User: How does the starting design, a minibinder against a DUF503 domain-containing protein from a Zixibacteria bacterium, sit on its target?

Target: MVTVALRCRLELPGVGSLKEKRRILKSLMARLRNSFNISIAEVGDNDVLRTATLGAAVVANSSSFADQVIAKVVDRIKSEPELILADYQTELY

Starting binder: MKQNAFFIGSMLIVKFIDPKSGEQYAMVFEVDKDNNAKPLSKFDKDGEKLPIDKKEAKKVLEELKKSGKLEEAIKKHLKLQ

Here is the predicted structure of the unmutated complex.
Amino acid sequence: MVTVALRCRLELPGVGSLKEKRRILKSLMARLRNSFNISIAEVGDNDVLRTATLGAAVVANSSSFADQVIAKVVDRIKSEPELILADYQTELY
Amino acid sequence: MKQNAFFIGSMLIVKFIDPKSGEQYAMVFEVDKDNNAKPLSKFDKDGEKLPIDKKEAKKVLEELKKSGKLEEAIKKHLKLQ
């Protein structure tokens, strides 16, 4: 059993309020949880309105399978119209 | 119970062996600013998502606290911040 962490830094250029930011992020995280066997949450306190960091964990019996899931998650995030994936990192545990 | 724990951001991942079945699981908690932990997910060894039992989650967390492994995970996480 391995765990792979995914950390995503997002930019939300069209967001005008913290309420709008929370709506967009909650919707994205719910859809990702429903589509993939992952745990996902917003990381840290972020006072900057138009940025966010998401952390996700994938548990699998092999790192190869976990990496495939992560690649699909990253592709889904890249296709979101309301945000930009600025950076992401993975780490094996 | 044999346990190992680490943080990914605000998520605490606890790997453990259920003493009754001998099977390995992972349980994920979201930890808030006040160090309150809420269970998010449970996985079997193959990564399949399982239902969460609140009594089991409480036991996993309490055993992690008693063994000192929660404090170790927090210190390691803070060192990386």
């Amino acid at each position: 059993m391995v765990t792979v962490a995914l950390r995503c830094r997002l930019e939300l250029p069209g967001v005008g309020s913290l309420k709008e930011k929370r709506r967009i992020l909650k919707s994205l995280m719910a859809r990702l949880r429903n589509s993939f066997n992952i745990s996902i949450a917003e990381v840290g306190d972020n006072d900057v309105l138009r940025t966010a960091t998401l952390g996700a964990a994938v548990v699998a019996n092999s790192s190869s399978f976990a990496d495939q899931v992560i690649a699909k998650v990253v592709d889904r995030i890249k296709s979101e119209p309301e945000l930009i994936l600025a950076d992401y990192q993975t780490e094996l545990y | 119970m044999k346990q190992n724990a680490f943080f990914i951001g605000s998520m605490l991942i606890v790997k453990f062996i259920d003493p009754k079945s001998g099977e390995q699981y992972a349980m994920v908690f979201e930890v808030d600013k006040d160090n309150n932990a809420k269970p998010l997910s449970k996985f079997d060894k193959d990564g399949e998502k399982l239902p969460i039992d609140k009594k089991e989650a409480k036991k996993v967390l309490e055993e992690l606290k008693k063994s000192g492994k929660l404090e170790e995970a927090i210190k390691k996480h803070l060192k990386l911040q």

Model: All structures and outcomes here come from computation, not experiment. The binder lays its sheet against the target's strands. Binder F6 and I8 cover target T3, A5 and Y93, while M11 rests on target S39, I40, A41, G55 and A56. Binder K15, Q24 and A26 surround target M1, F43 meets target I38 and V59, and K33 forms a salt bridge with target D45. This design is the first baseline.

User: Binder A26, in the third strand, touches target M1 and V59. Loop residue K49 touches target N37 and hydrogen-bonds to the backbone of target I38. Does A26->Y/K49->Y weaken or strengthen binding?

Model: It is predicted to weaken it, and no reliable pose emerges. Tyrosine may crowd the alanine's space, but either mutation could be responsible.

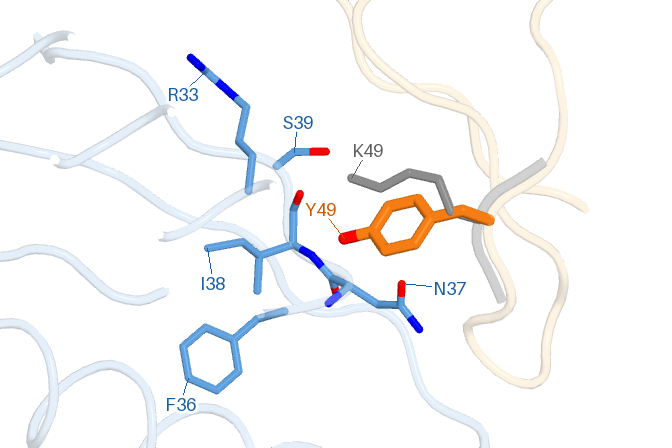
K49->Y, overlaid on the earlier pose near target N37 and I38, with the old side chain gray, the new orange and target residues blue. The close-ups each come from a single predicted structure, whose polar contacts are dashed; a bond that most other predictions lack is treated as absent in the text.

User: Binder M11, in the second strand, covers the patch around target A41, and K49 bonds to target I38. How does M11->Y/K49->L change affinity?

Model: Probably lowers it, with no dependable placement of the binder. A rigid ring may fit that patch less well than flexible methionine, though this round cannot separate the mutations.

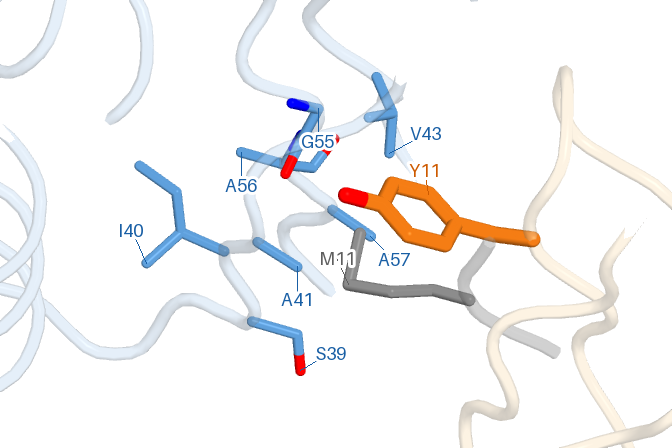
M11->Y near target S39, I40 and A41.

User: Binder Q24, in the third strand, lies against target M1. Quick check on Q24->L: gain, loss, or wash?

Model: A predicted loss, leaving the pose uncertain. Leucine would seem to suit a methionine neighbor, so the contacts don't explain this. Perhaps the polar amide matters.

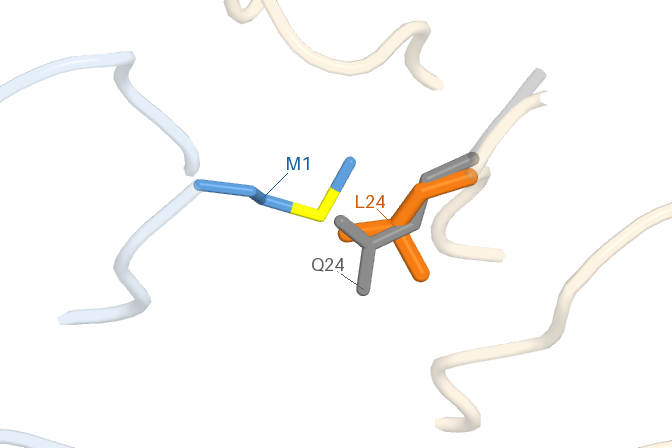
Q24->L beside target M1.

User: Binder S41, in the fourth strand, hydrogen-bonds to target S39. Would S41->D make the binder better?

Model: Probably, yes, by a large margin, and it becomes the baseline. D41 keeps the bond and also presses against target S39, plausibly because a short carboxylate is a good acceptor at that distance. Binder M11 gains target V43, K45 reaches target M1, and K15 bonds to target Y93's backbone. Binder I8 loses target Y93, and A26 loses target V59.

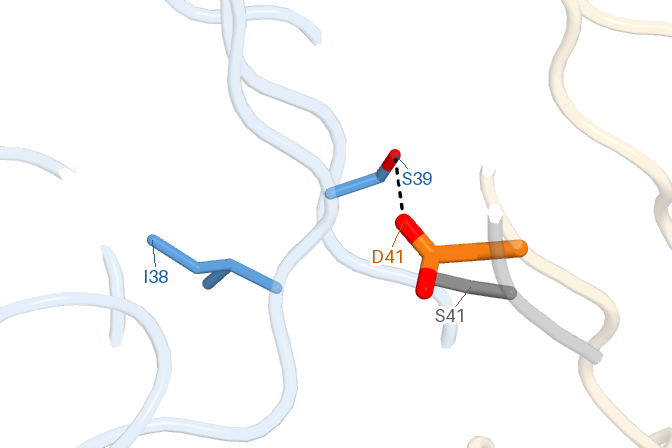
S41->D beside target I38 and S39.

User: Binder K2, in a loop, has no lasting target contact. Could you advise me whether K2->E weakens or strengthens the grip?

Model: Neither, the predicted grip is essentially unchanged. E2 also stays clear of the target, so its charge probably matters little. The baseline stays.

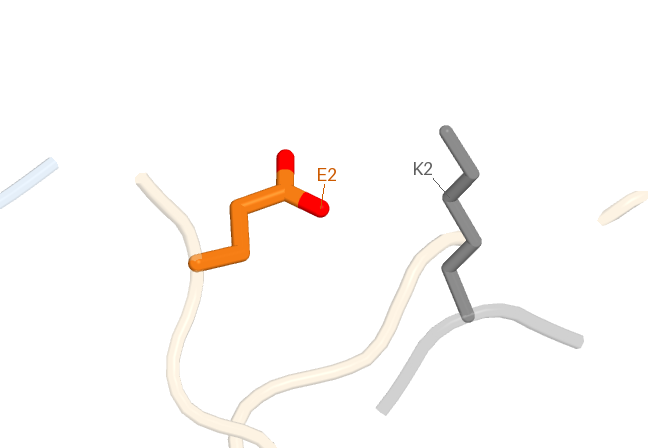
K2->E, with the old binder overlaid on the new pose and no target residue near enough to draw.

User: In the binder's third strand, E30 grazes target A41 and E42, while F29 has no steady partner. Nor does K54, in the first helix. Does F29->Y/E30->M/K54->E weaken or strengthen binding?

Model: It strengthens predicted binding, and all three carry forward. M30 settles onto target A41, while Y29 and E54 stay off the target. Binder S10 gains a hydrogen bond to target V43's backbone, and M11 loses target G55. Replacing an acid near target E42 with a nonpolar chain is a plausible cause, but is not tested alone.

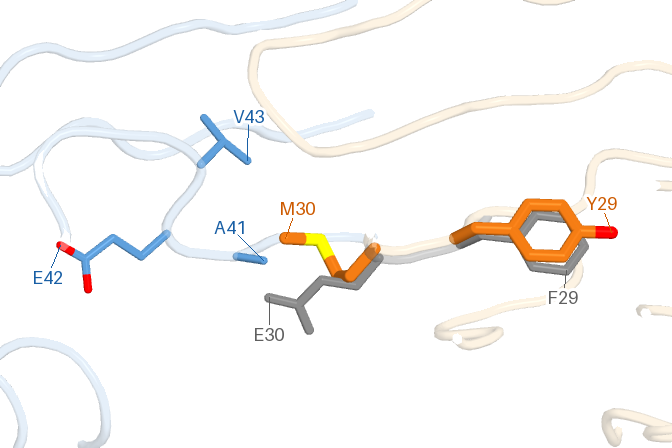
E30->M and F29->Y, with target A41, E42 and V43.

User: In the binder's second strand, I13 skims target A57, and K15 touches target M1 and bonds to target Y93's backbone. How does I13->V/K15->R change affinity?

Model: Probably raises it, so both join the baseline. R15 keeps the lysine's contacts and also leans on target Y93, as suits a broad, flat guanidinium group. V13 still only skims target A57, but binder I8 now reaches target G55 and A57. Either mutation could contribute.

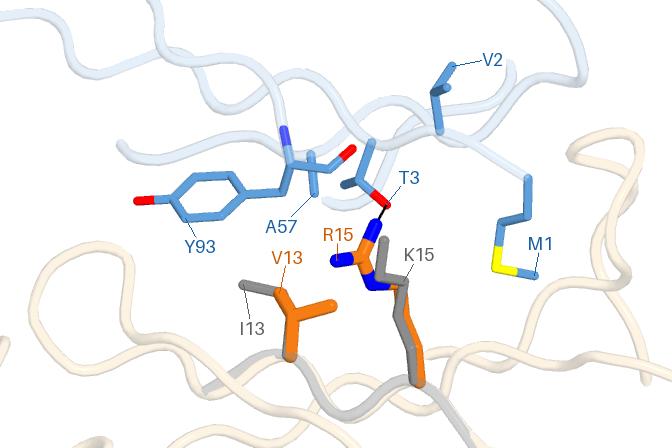
K15->R and I13->V, with target M1, A57 and Y93.

User: Binder Y25 brushes target M1, D41 bonds to target S39, and F43, in the fourth strand, covers target I38, S39 and V59. Is Y25->L/D41->E/F43->L a gain, loss, or wash?

Model: A predicted loss. L25 and E41 keep their predecessors' contacts, but L43 retains only target V59. Binder K49 loses its bond to target I38, while G47's backbone gains one to target N37. The missing ring is my main suspect, though it is not isolated.

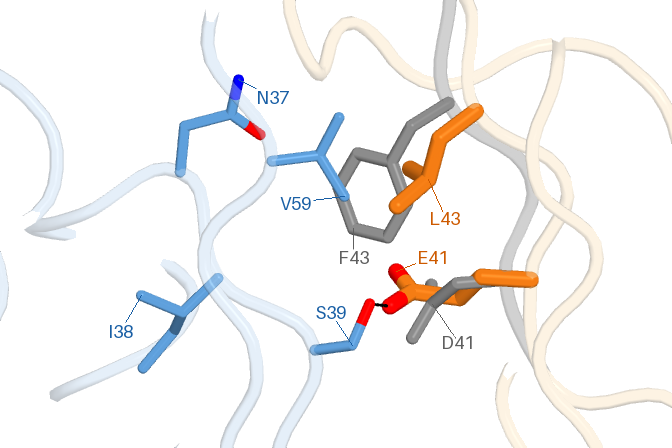
F43->L and D41->E near target I38, S39 and V59.

User: Binder S10, in a loop, touches target V43 and bonds to its backbone through both side chain and backbone. K59 and E62, in the first helix, have no steady contacts. Would S10->T/K59->E/E62->K make the binder better?

Model: Probably not; it looks unchanged. T10 keeps only the backbone-to-backbone bond, while binder M30 picks up target V43, perhaps compensating. The helix mutations stay away from the target.

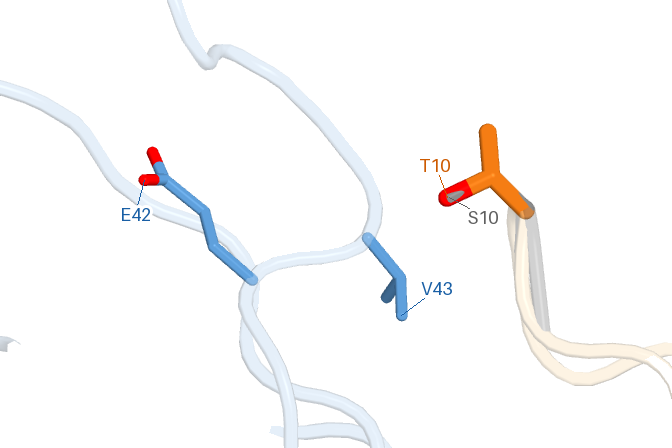
S10->T beside target E42 and V43.

User: Binder L40, in the fourth strand, grazes target S39, I40 and A41, and K49 bonds to target I38's backbone. Does L40->M/K49->L weaken or strengthen the grip?

Model: Neither, the modelled grip holds steady. M40 rests on target I40 and A41, and L49 trades the bond for contact with target N37. Binder M11 shifts from target I40 toward S39, G55 and A56. Leucine at 49 is tolerable here, which casts suspicion on M11->Y in the earlier pair.

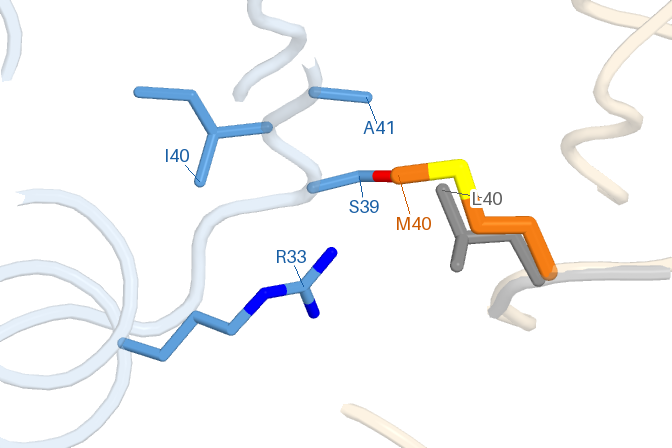
L40->M near target S39, I40 and A41.

User: Binder S10 holds target V43, while L70, in the second helix, has no lasting contact. Does S10->T/L70->F weaken or strengthen binding?

Model: Neither; predicted binding is steady. T10 touches target V43 and keeps the backbone pairing but loses the side-chain bond, which may contribute little. F70 stays off the interface.

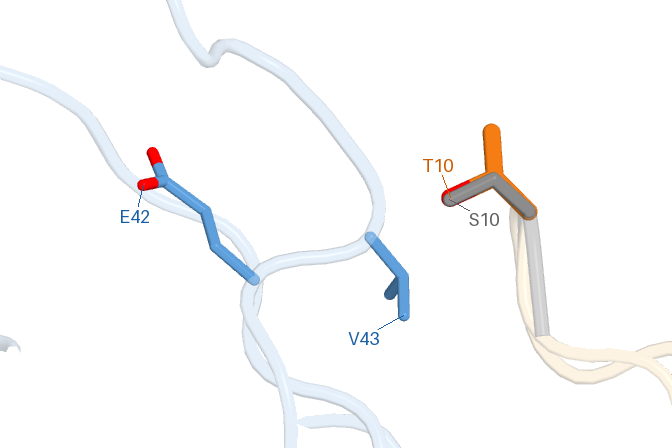
S10->T with target E42 and V43.

User: Binder E48, in a loop, only brushes target N37. How does E48->N change affinity?

Model: Probably leaves it unchanged. N48 brushes the same residue, so this position seems too peripheral for its charge to count.

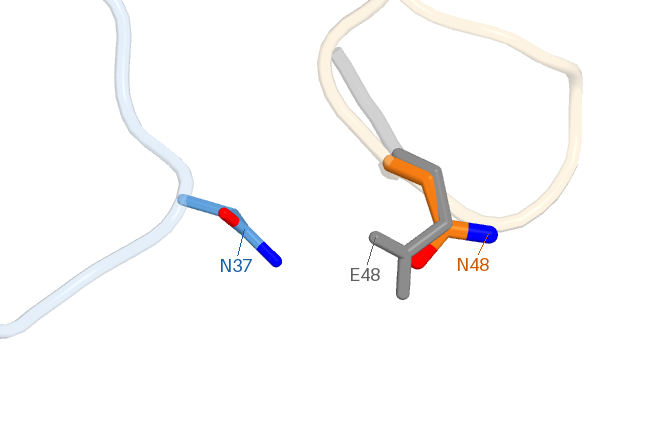
E48->N near target N37.

User: Binder A26 touches target M1, M30 touches target A41, and F43 covers target I38, S39 and V59. Is A26->R/M30->Q/F43->A a gain, loss, or wash?

Model: A large predicted loss, with no trustworthy pose. A long charged chain replaces alanine, methionine gives way to a polar residue, and the aromatic ring disappears. Each could disrupt nonpolar packing, so none takes the blame alone.

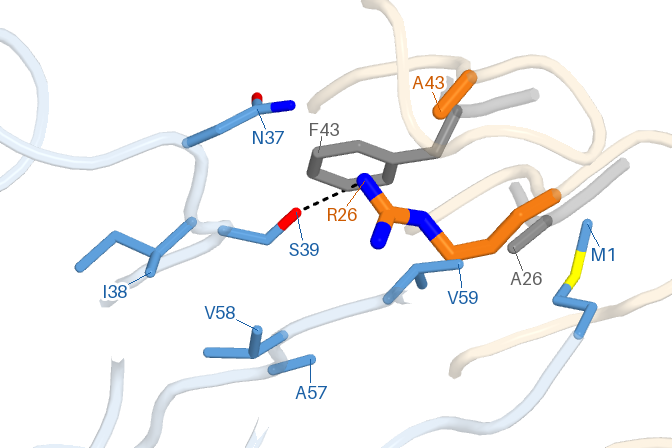
A26->R and F43->A, with target M1, I38, S39 and V59.

User: Binder S10 has its hydrogen bonds to target V43. Would S10->T alone make the binder better?

Model: Probably not; it looks unchanged. T10 merely grazes target E42 and V43, while binder M30 gains target V43. The loop's bonds appear dispensable, at least with threonine here.

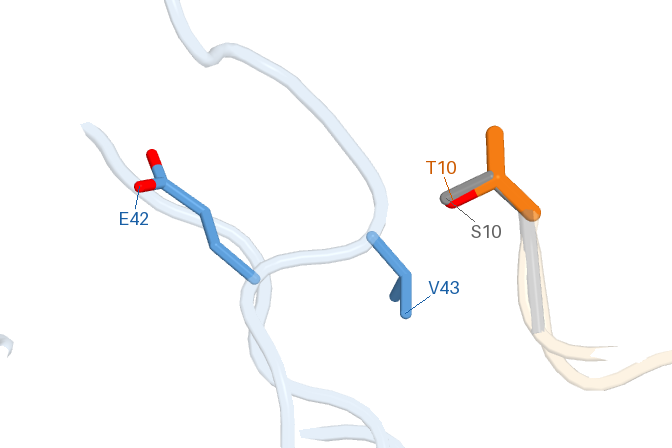
S10->T alone, near target E42 and V43.

User: Binder I8, in the first strand, sits against target A5, R7, G55 and A57. Could you advise me whether I8->Q weakens or strengthens the grip?

Model: It weakens the predicted grip. Q8 touches target A5 and G55 and hydrogen-bonds to the backbones of target L6 and A56. However, binder S10 no longer rests on target V43, nor M11 on target A41. The new bonds probably fail to repay burying a polar amide and losing isoleucine's fit.

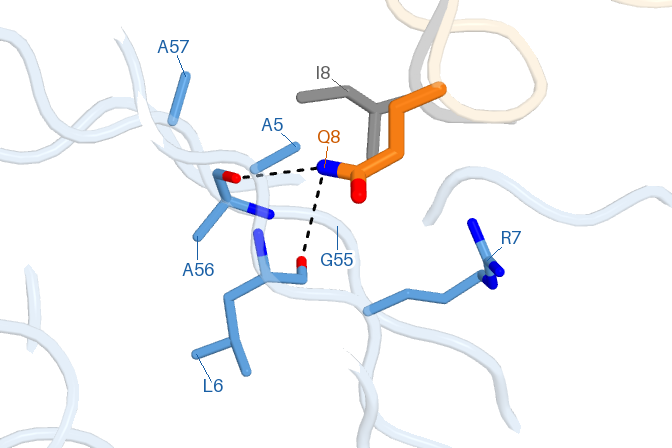
I8->Q among target A5, L6, R7, G55, A56 and A57.

User: Binder S10 bonds to target V43, and K59 has no steady partner. Does S10->T/K59->E weaken or strengthen binding?

Model: Neither, in the prediction. T10 only skims target E42 and V43, binder M11 loses target V43, and E59 makes no contact. This edge seems to tolerate some loosening.

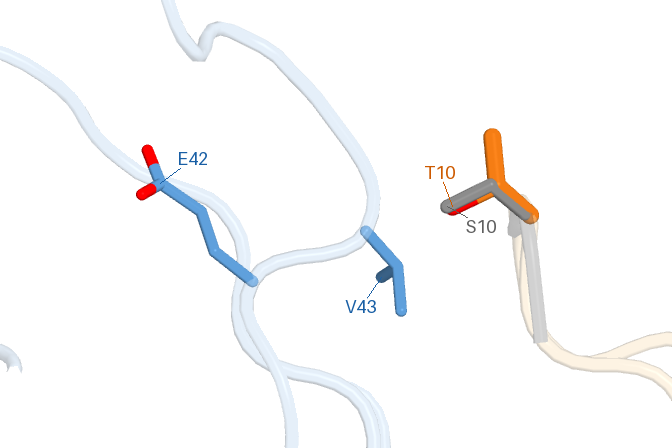
S10->T next to target E42 and V43.

User: Binder I8 contacts target A5, R7, G55 and A57, while L40 grazes target S39 through A41. How does I8->F/L40->F change affinity?

Model: Probably lowers it. F40 gains a firmer hold on target I40 and A41, but F8 lies along target A5, L6 and R7, away from G55 and A57. Binder S10 loses target V43 entirely. The ring at 8 may be too bulky, though F40 could share the blame.

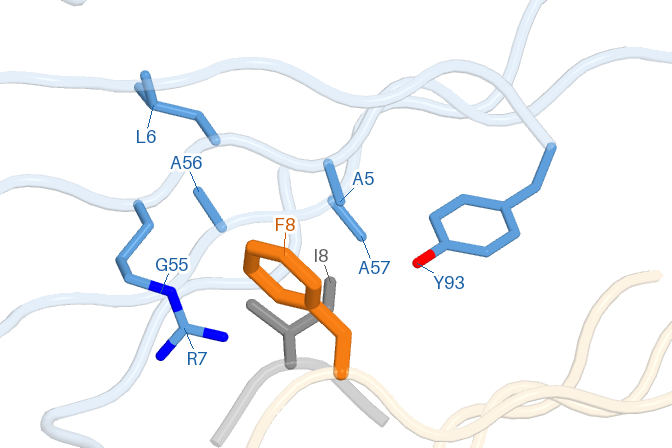
I8->F near target A5, L6, R7, G55 and A57.

User: Binder I8 occupies that same patch, F43 covers target I38, S39 and V59, and loop residue K45 touches target M1. Is I8->W/F43->Y/K45->V a gain, loss, or wash?

Model: A large predicted loss. W8 spreads over target A5, L6, R7, Q89, E91 and Y93 and bonds to L6's backbone, but leaves G55 and A57. Y43 bonds to target S39 and keeps V59, losing I38, while V45 still touches target M1. Binder G47 gains a bond to target N37, and S10 loses target V43. Tryptophan may displace the neighboring loop, although the three effects cannot be separated.

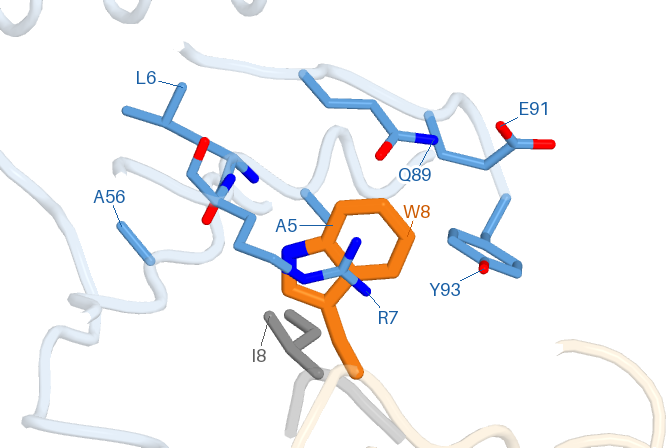
I8->W with target A5, L6, R7, Q89, E91 and Y93.

User: Binder M11 rests on target I40, A41 and V43, Q24 touches target M1, and K49 bonds to target I38. Would M11->Q/Q24->Y/K49->V make the binder better?

Model: Probably not; it looks far worse, and no credible pose is found. Glutamine may suit the nonpolar patch poorly, and replacing Q24 was unfavorable before, but no single cause is established.

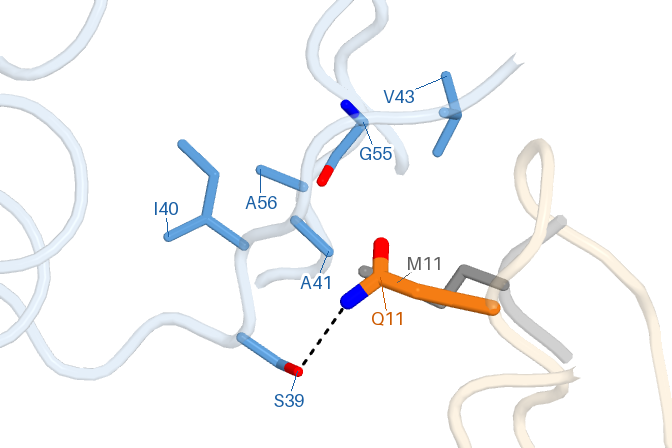
M11->Q near target I40, A41 and V43.

User: Which design is best overall?

Model: The baseline carrying I13->V/K15->R/F29->Y/E30->M/S41->D/K54->E. It is predicted to bind far better than the start, with a confidently modelled interface.

Final binder: MKQNAFFIGSMLVVRFIDPKSGEQYAMVYMVDKDNNAKPLDKFDKDGEKLPIDEKEAKKVLEELKKSGKLEEAIKKHLKLQ

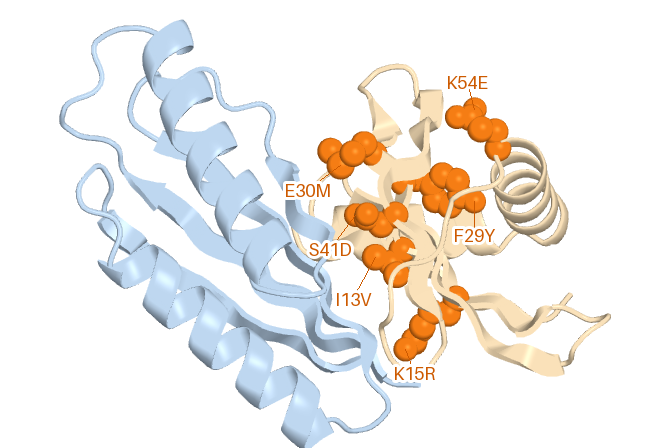
The final complex, with the target pale blue, the binder pale orange and side chains that differ from the start as orange spheres.

User: What does this target want from a binder?

Model: The predictions favor well-fitted nonpolar side chains across its strands: isoleucine at binder position 8 against target A5, G55 and A57, methionines at 11 and 30 around target A41, and phenylalanine at 43 over target I38 and V59. Aspartate at 41, bonding to target S39, has the clearest individual support. Around target M1 and Y93, they favor arginine at 15, glutamine at 24 and a small residue at 26, although only position 24 is tested alone.

They disfavor glutamine at 8 and leucine at 24. Combined mutations also caution against aromatic rings at 8, bulk at 26 and replacing M11 or F43. Threonine at 10 and charge changes away from the interface make little predicted difference, and extra hydrogen bonds do not appear to make up for lost fit.